# An antibody Fv against a bacterial DUF1476 domain-containing protein

Target sequence: MSSFNDRKDAFENKFAHDEGLRFRVEARTCKLFGLWVAEQLGLNGADATTYAGEVVAANLEEAGFDDVKRKVRPDIDAKGLDISDHMLDTMLDQFAQTAKEQIMAE

Starting Fv: VH: QITLKESGPTLVKPTQTLTLTCTVSGFSLNPGFINWIRQPPGKALEWLGVIYKFLPPAYNAAFMSRLTITKDNSKNQVVLTMNNMDPVDTATYYCARTIFDDGKLPSPYWGQGTLVTVSS VL: DIQMTQSPSSLSASVGDRVTITCKASQDSNFFFAWYQQKPGKAPKLLIYDTDKLETGVPDRFSGSGYGTDFTFTISSLQPEDIATYFCQQLGRRTLTFGQGTKLEIK

Co-folded model of the target and the binder:
Amino acid sequence: MSSFNDRKDAFENKFAHDEGLRFRVEARTCKLFGLWVAEQLGLNGADATTYAGEVVAANLEEAGFDDVKRKVRPDIDAKGLDISDHMLDTMLDQFAQTAKEQIMAE
Amino acid sequence: QITLKESGPTLVKPTQTLTLTCTVSGFSLNPGFINWIRQPPGKALEWLGVIYKFLPPAYNAAFMSRLTITKDNSKNQVVLTMNNMDPVDTATYYCARTIFDDGKLPSPYWGQGTLVTVSS
Amino acid sequence: DIQMTQSPSSLSASVGDRVTITCKASQDSNFFFAWYQQKPGKAPKLLIYDTDKLETGVPDRFSGSGYGTDFTFTISSLQPEDIATYFCQQLGRRTLTFGQGTKLEIK
């Protein structure tokens, strides 16, 4: 447990000071988020993977997730899904935490 | 096996509209994540834009006023339309597919390219 | 937009030499970085993606590294078939940006 805690502390310190690591976590977050949005849209298999990749690409315009939310919103609305911006933010926060954990374990 | 092939005119006069087609095979009938990229003779590659399967297309700001990328799913084709051609637009035009590989976005699939000359 | 400055613009080396090519981004950024080989009359061929990952079927004499704004491409032992132009490419803000290329020749 102490070696795991030491590794986690080292990762969090590196994450705070390493823009490349933050970018990788953001890209992973967008992958997870894109897969979740694809699921809500009824996409599966290769189509879900494609959607997630396109969402990752969409995030590259600026730091943060405003671009990604803006670009998935039309698809959500076209399907008539009742998914608020607050729900999108909640899911992005959860996926960001999951993304950090996944990358730390790599 | 995924393949891409560009086709269209090799000579265009100044002010005319260029239409190029990228025929895609080896994956779904609704092609996506296809880039158009050009290379003027002896110069660097220039990205023109991308068409996605699901998201709206995106364009290089330097070209977006005269550039449109569309799909013809019945033919599994991606179509580049570029208005008001000028001799400086002479280049080899490529289509290339980006894939999503474990959170990375490499572009391993390229067509052979087609040279378009813009001249009177 | 981010500018990619590639050095050198041309390079002559002998078979067996270690060759190093660099790309520098105009801004400190951490985008997906790739290296391509292009032979005359041919499309670019992807060699390295995500800074240091070797594309399938690419010989292991090719390698990449980098951090921040400075990225390096290395051929550990130059072979005759490696005569080509090499380009860096960044996928980041404003989409795909390419370096101007390095023409590699054998002495």

The site is mostly helical. CDR-H2 sits around target Y51 and E54, CDR-H3 spans target K31 to A57, and VL meets target F23 and L60. Binder residues are marked VH or VL and numbered sequentially along each chain, not by an antibody scheme; unmarked residues are the target's. All structures and changes in binding here are computed, not measured.

## The CDR3 loops, CDR-H2 and CDR-L1

With the starting design as the baseline, VH F100->V/VL F32->N/VL R93->Y lowers predicted affinity. VH F100 covers K31, T49, G53 and V56, whereas valine reaches only G53. VL N32 merely grazes F23, and VL Y93 loses a backbone hydrogen bond to L60. Any of these losses could contribute.

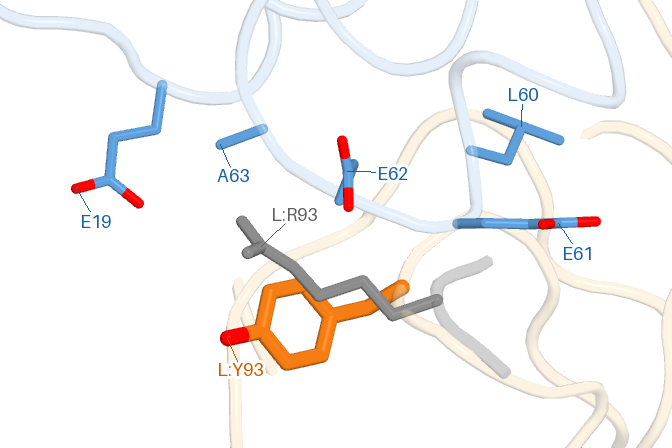
VL R93->Y near target L60 and E61, with the old side chain gray, the new one orange and target residues blue. In every panel, a dashed line is a polar contact in that particular model; only those that persist from model to model count as bonds in the text.

As for VH F54->V, the binder ends up binding far worse in the prediction. The phenylalanine rests against L43, D47, T50, Y51 and E54, and its backbone hydrogen-bonds to E54. The variant cannot be placed reliably, perhaps because valine is too short to span this patch.

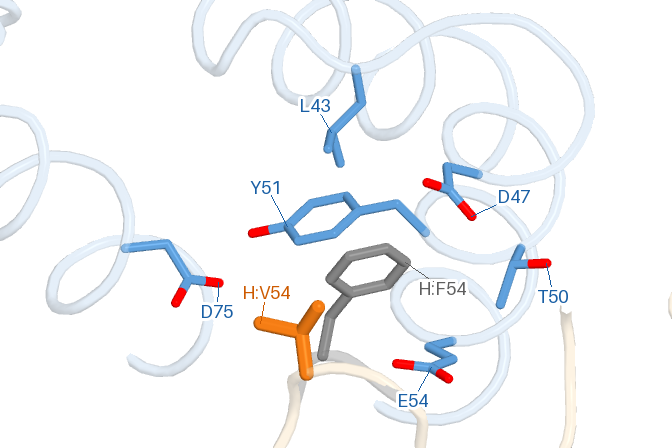
VH F54->V laid onto the earlier pose, among target L43, T50, Y51 and E54.

The complex bearing VL F31->H is predicted to be tighter than the starting one, making this the best design so far. Both rings only skim F23, and histidine also brushes L60, so local contacts explain little. Elsewhere, VL R94 gains a salt bridge to E61 and VH F100 reaches A52, suggesting an indirect effect.

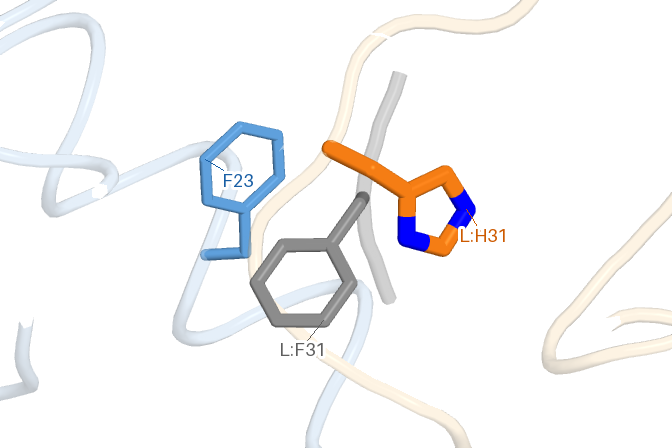
VL F31->H beside target F23.

Due to VH L55->V, the modelled interaction is severely undermined. Leucine lies against E54 and K71, with a backbone hydrogen bond to E54. The variant has no dependable pose; a side chain that branches so close to the backbone may fit this loop poorly.

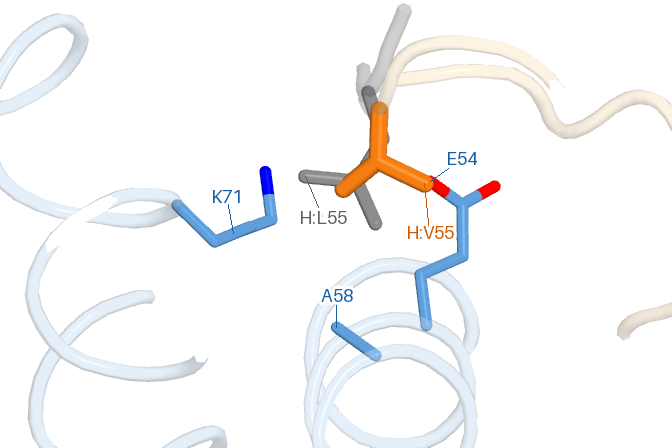
VH L55->V near target E54, A58 and K71.

It seems from the prediction that the VH Y52->R/VH F100->T/VL H31->I variant binds much less strongly than the best design so far. VH R52 gives up tyrosine's contact with A57 and pairs with E61, but brings its positive charge near K71. VH T100 retains only G53, while VL I31 remains peripheral. The VL R93 backbone bond to L60 and the VL R94 bridge to E61 also disappear, apparently uncompensated by a new bridge from VL R93 to E26.

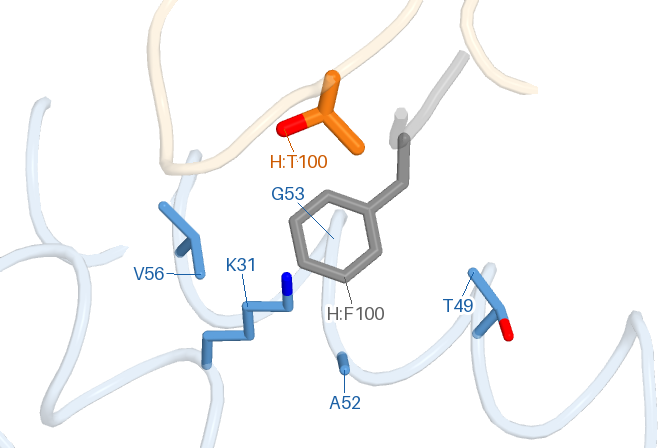
VH F100->T near target K31, T49, A52, G53 and V56.

Let's talk about VH F54->G. It badly hurts predicted binding. Glycine removes the ring that covers the patch around Y51 and probably loosens the loop, and no convincing pose emerges.

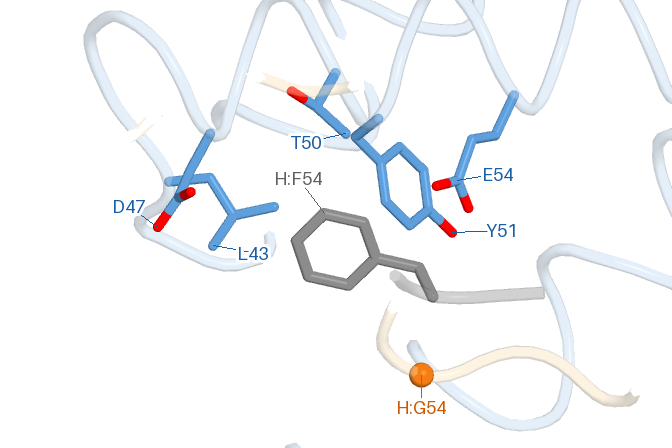
VH F54->G laid onto the earlier pose, among target L43, D47, T50, Y51 and E54.

## Charged residues of CDR-H3 and CDR-H2

Relative to the best design so far, VH G103->D/VL S29->K/VL R93->N raises predicted affinity, and all three replacements carry forward. Where glycine only grazes K31, VH D103 forms a salt bridge with R28, which VH D102 now engages too. VL N93 keeps the backbone bond to L60 and touches E61, and VL N30 gains a hydrogen bond to E26. VL position 29 has no lasting contact either way. Matching acids to the basic patch is a plausible cause, though this variant does not isolate it.

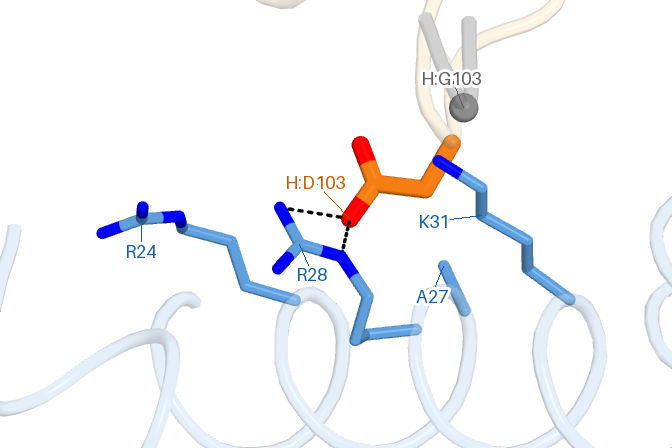
VH G103->D near target R24, A27, R28 and K31.

As for VH K53->T, the binder is expected to bind about as well as before, and lysine stays. Threonine loses the salt bridge to D47 but preserves the T50 contact and the backbone bond to E54. That bridge seems to contribute little, as is common for ion pairs competing with water.

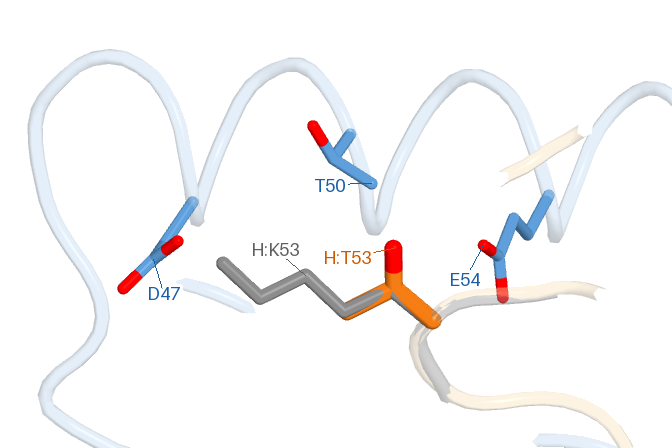
VH K53->T beside target D47, T50 and E54.

The complex bearing VH D102->Y/VL L91->V/VL N93->F is computed to be far looser than with the best design so far. Tyrosine forfeits the aspartate's bridges to R28 and K31, and the shorter VL V91 no longer reaches L60. VL F93 leans on N59 and E61 but lacks the backbone bond to L60. The pose shifts and VH F100 loses much of its packing, so the damage appears spread across both chains.

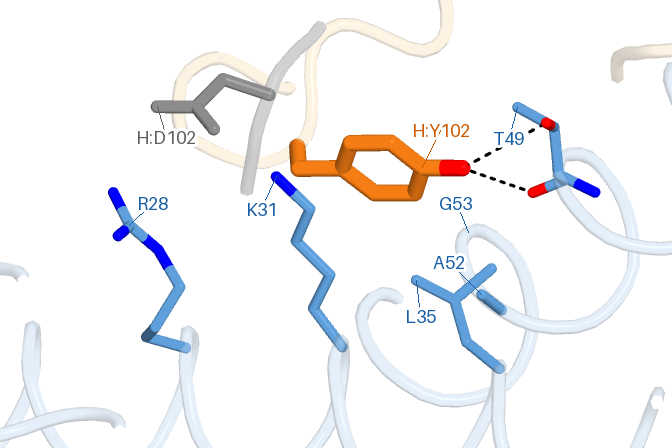
VH D102->Y near target R28, K31, L35 and T49.

Due to VH F100->R/VH D102->S/VH D103->G, the predicted interaction is greatly weakened, with no trustworthy pose. The ring covering G53 and its neighbours is gone, as are both acids paired with R28. Arginine also adds positive charge where K31 would probably repel it.

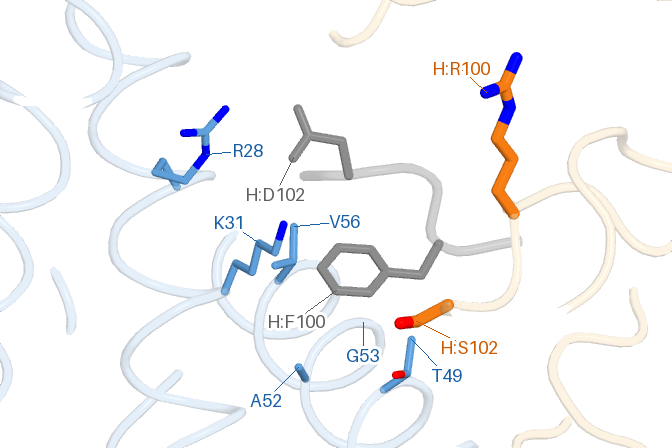
VH F100->R/VH D102->S laid onto the earlier pose, near target R28, K31, G53 and V56.

## Around target E54, K71 and L60

The VH L55->Y/VH F100->D/VL N93->H variant seems, as modelled, to bind much less strongly than the best design so far. The outgoing residues respectively touch E54 and K71, cover the surface around G53, and bond to the L60 backbone. The new contacts are too uncertain to read, although placing aspartate on a largely nonpolar surface is plausibly costly.

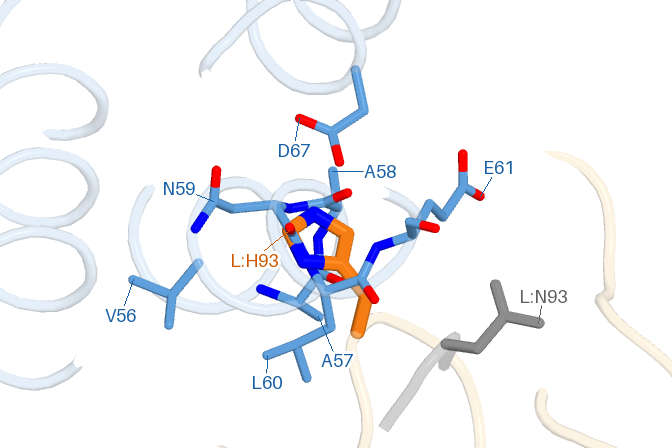
VL N93->H laid onto the earlier pose, near target N59, L60 and E61.

Consider VH N30->E/VH L55->N/VL K29->S. It helps predicted binding and becomes the best design so far, with the original serine back at VL position 29. VH N55 keeps leucine's contacts and adds hydrogen bonds to K71 and the E54 backbone. Asparagine resembles leucine in shape, but its amide can satisfy polar neighbours. It is the likeliest contributor, since the other two positions have no persistent target contact, but it is not tested alone.

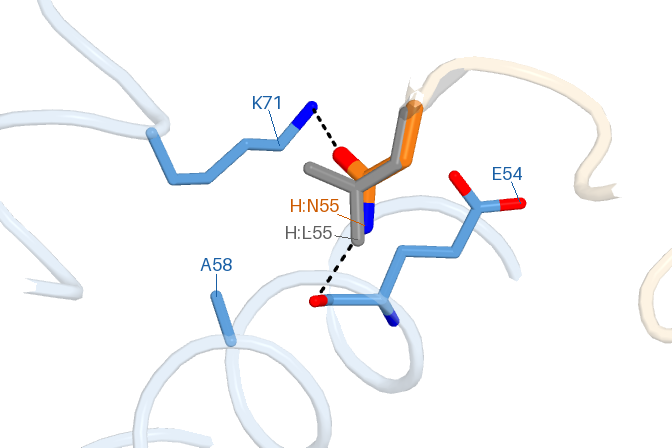
VH L55->N near target E54, A58 and K71.

Against this new baseline, VH F54->L/VH D103->E/VL N93->K sharply lowers predicted affinity. Leucine holds Y51 and E54 but releases L43, D47 and T50, and VL K93 loses the backbone bond to L60. VH E103 bridges both R28 and K31, although VH D102 loses its backbone bond to K31. The added ion pair apparently cannot offset the lost packing and hydrogen bonds.

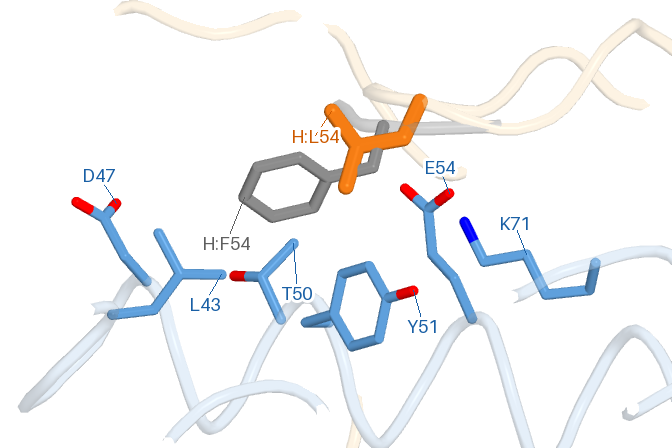
VH F54->L among target L43, D47, T50, Y51 and E54.

## Around target R28, F23 and Y51

With VH D103->V, the binder ends up binding far worse in the model. Aspartate lies against R28 and K31 and pairs with R28, whereas valine scarcely reaches R28. Neighbouring VH F100, VH D102 and VH L105 also lose contacts. This single replacement suggests that the acid helps seat the whole loop.

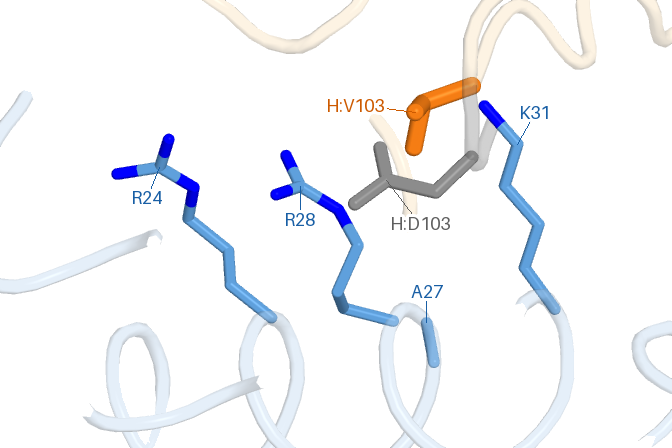
VH D103->V near target R24, A27, R28 and K31.

The complex bearing VL N30->H is predicted to be about as tight as with the best design so far, so asparagine stays. Both residues touch F23 and L60 and hydrogen-bond to E26. Histidine trades bonds to the N59 and E62 backbones for one to the A63 backbone, plus packing against E62 and A63, apparently an even exchange.

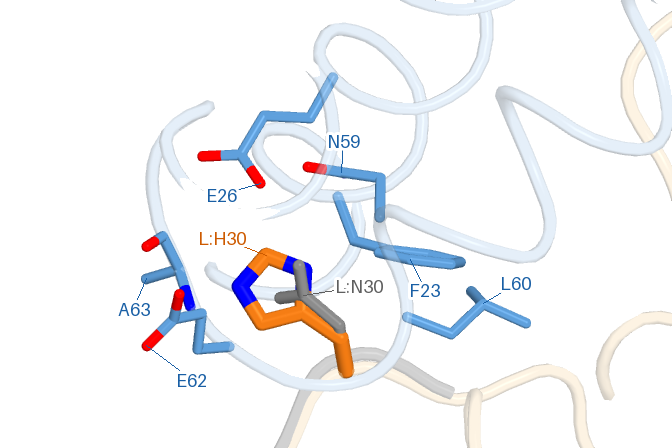
VL N30->H near target F23, E26, L60, E62 and A63.

Due to VH F54->V, now in a design carrying VH N55, the computed interaction is again severely undermined. The ring spanning L43 to E54 is removed and the pose becomes uncertain. The gains made elsewhere do not seem to make it dispensable.

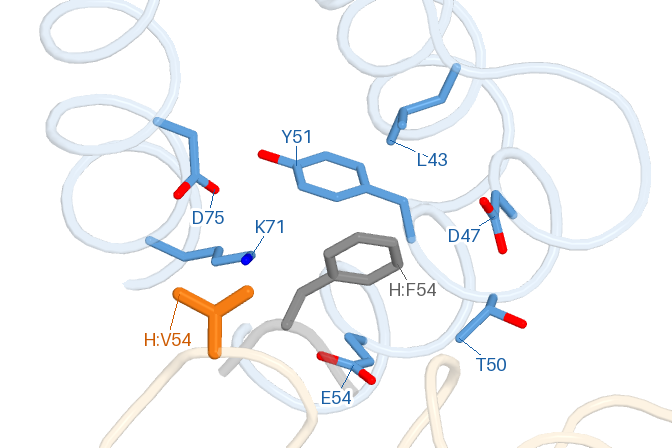
VH F54->V laid onto the earlier pose, near target L43, Y51, E54 and K71.

It seems from the model that the VH F54->L/VH L105->V/VL N30->Y variant binds far less strongly than the best design so far. It shrinks the side chain at the Y51 patch and the one against V56 and A57, and puts a bulky ring in place of the amide bonded to E26. Without a reliable pose, these effects cannot be separated.

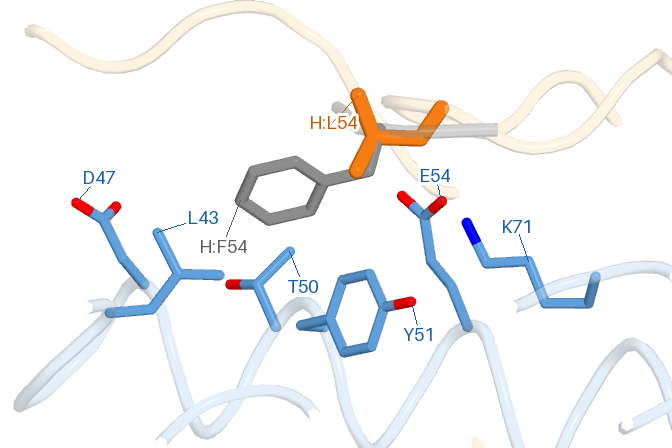
VH F54->L near target L43, T50, Y51, E54 and K71.

## The whole interface

The overall best design carries VH N30->E/VH L55->N/VH G103->D/VL F31->H/VL R93->N and is predicted to bind far better than the start, with a confidently modelled interface.

Final Fv: VH: QITLKESGPTLVKPTQTLTLTCTVSGFSLEPGFINWIRQPPGKALEWLGVIYKFNPPAYNAAFMSRLTITKDNSKNQVVLTMNNMDPVDTATYYCARTIFDDDKLPSPYWGQGTLVTVSS VL: DIQMTQSPSSLSASVGDRVTITCKASQDSNHFFAWYQQKPGKAPKLLIYDTDKLETGVPDRFSGSGYGTDFTFTISSLQPEDIATYFCQQLGNRTLTFGQGTKLEIK

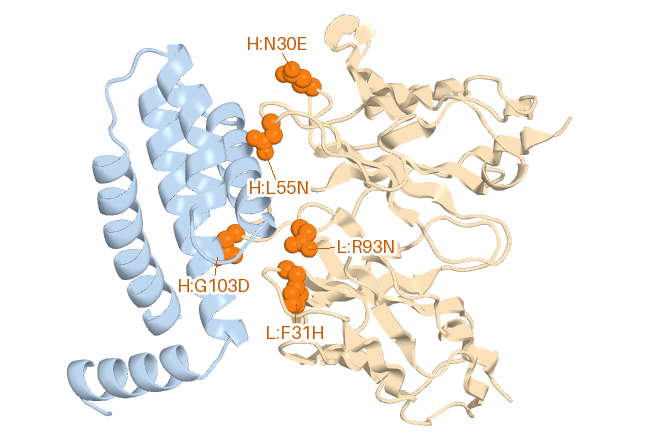
The final complex, with the target pale blue, the binder pale orange and side chains that differ from the start as orange spheres.

The predictions favor two aromatic anchors: VH F54 on the patch around L43 and Y51, and VH F100 over A52, G53 and V56, where small target residues leave room for a ring. The first is supported by single replacements, the second only by combined ones. They also favor acids at VH 102 and 103, facing R28 and K31, and a compact amide at VH 55 that bonds to E54 and K71.

In VL, the favored arrangement surrounds F23 and L60 with nonpolar VL F32 and VL L91, keeps the backbone bond from VL N93 to L60, and pairs VL R94 with E61. There is some latitude: VL 30 accepts asparagine or histidine, and VH 53 lysine or threonine.

The predictions disfavor shrinking either aromatic anchor, removing the CDR-H3 acids, placing valine at VH 55, and combinations that break the backbone bond to L60. In these variants, an extra salt bridge does not make up for such losses.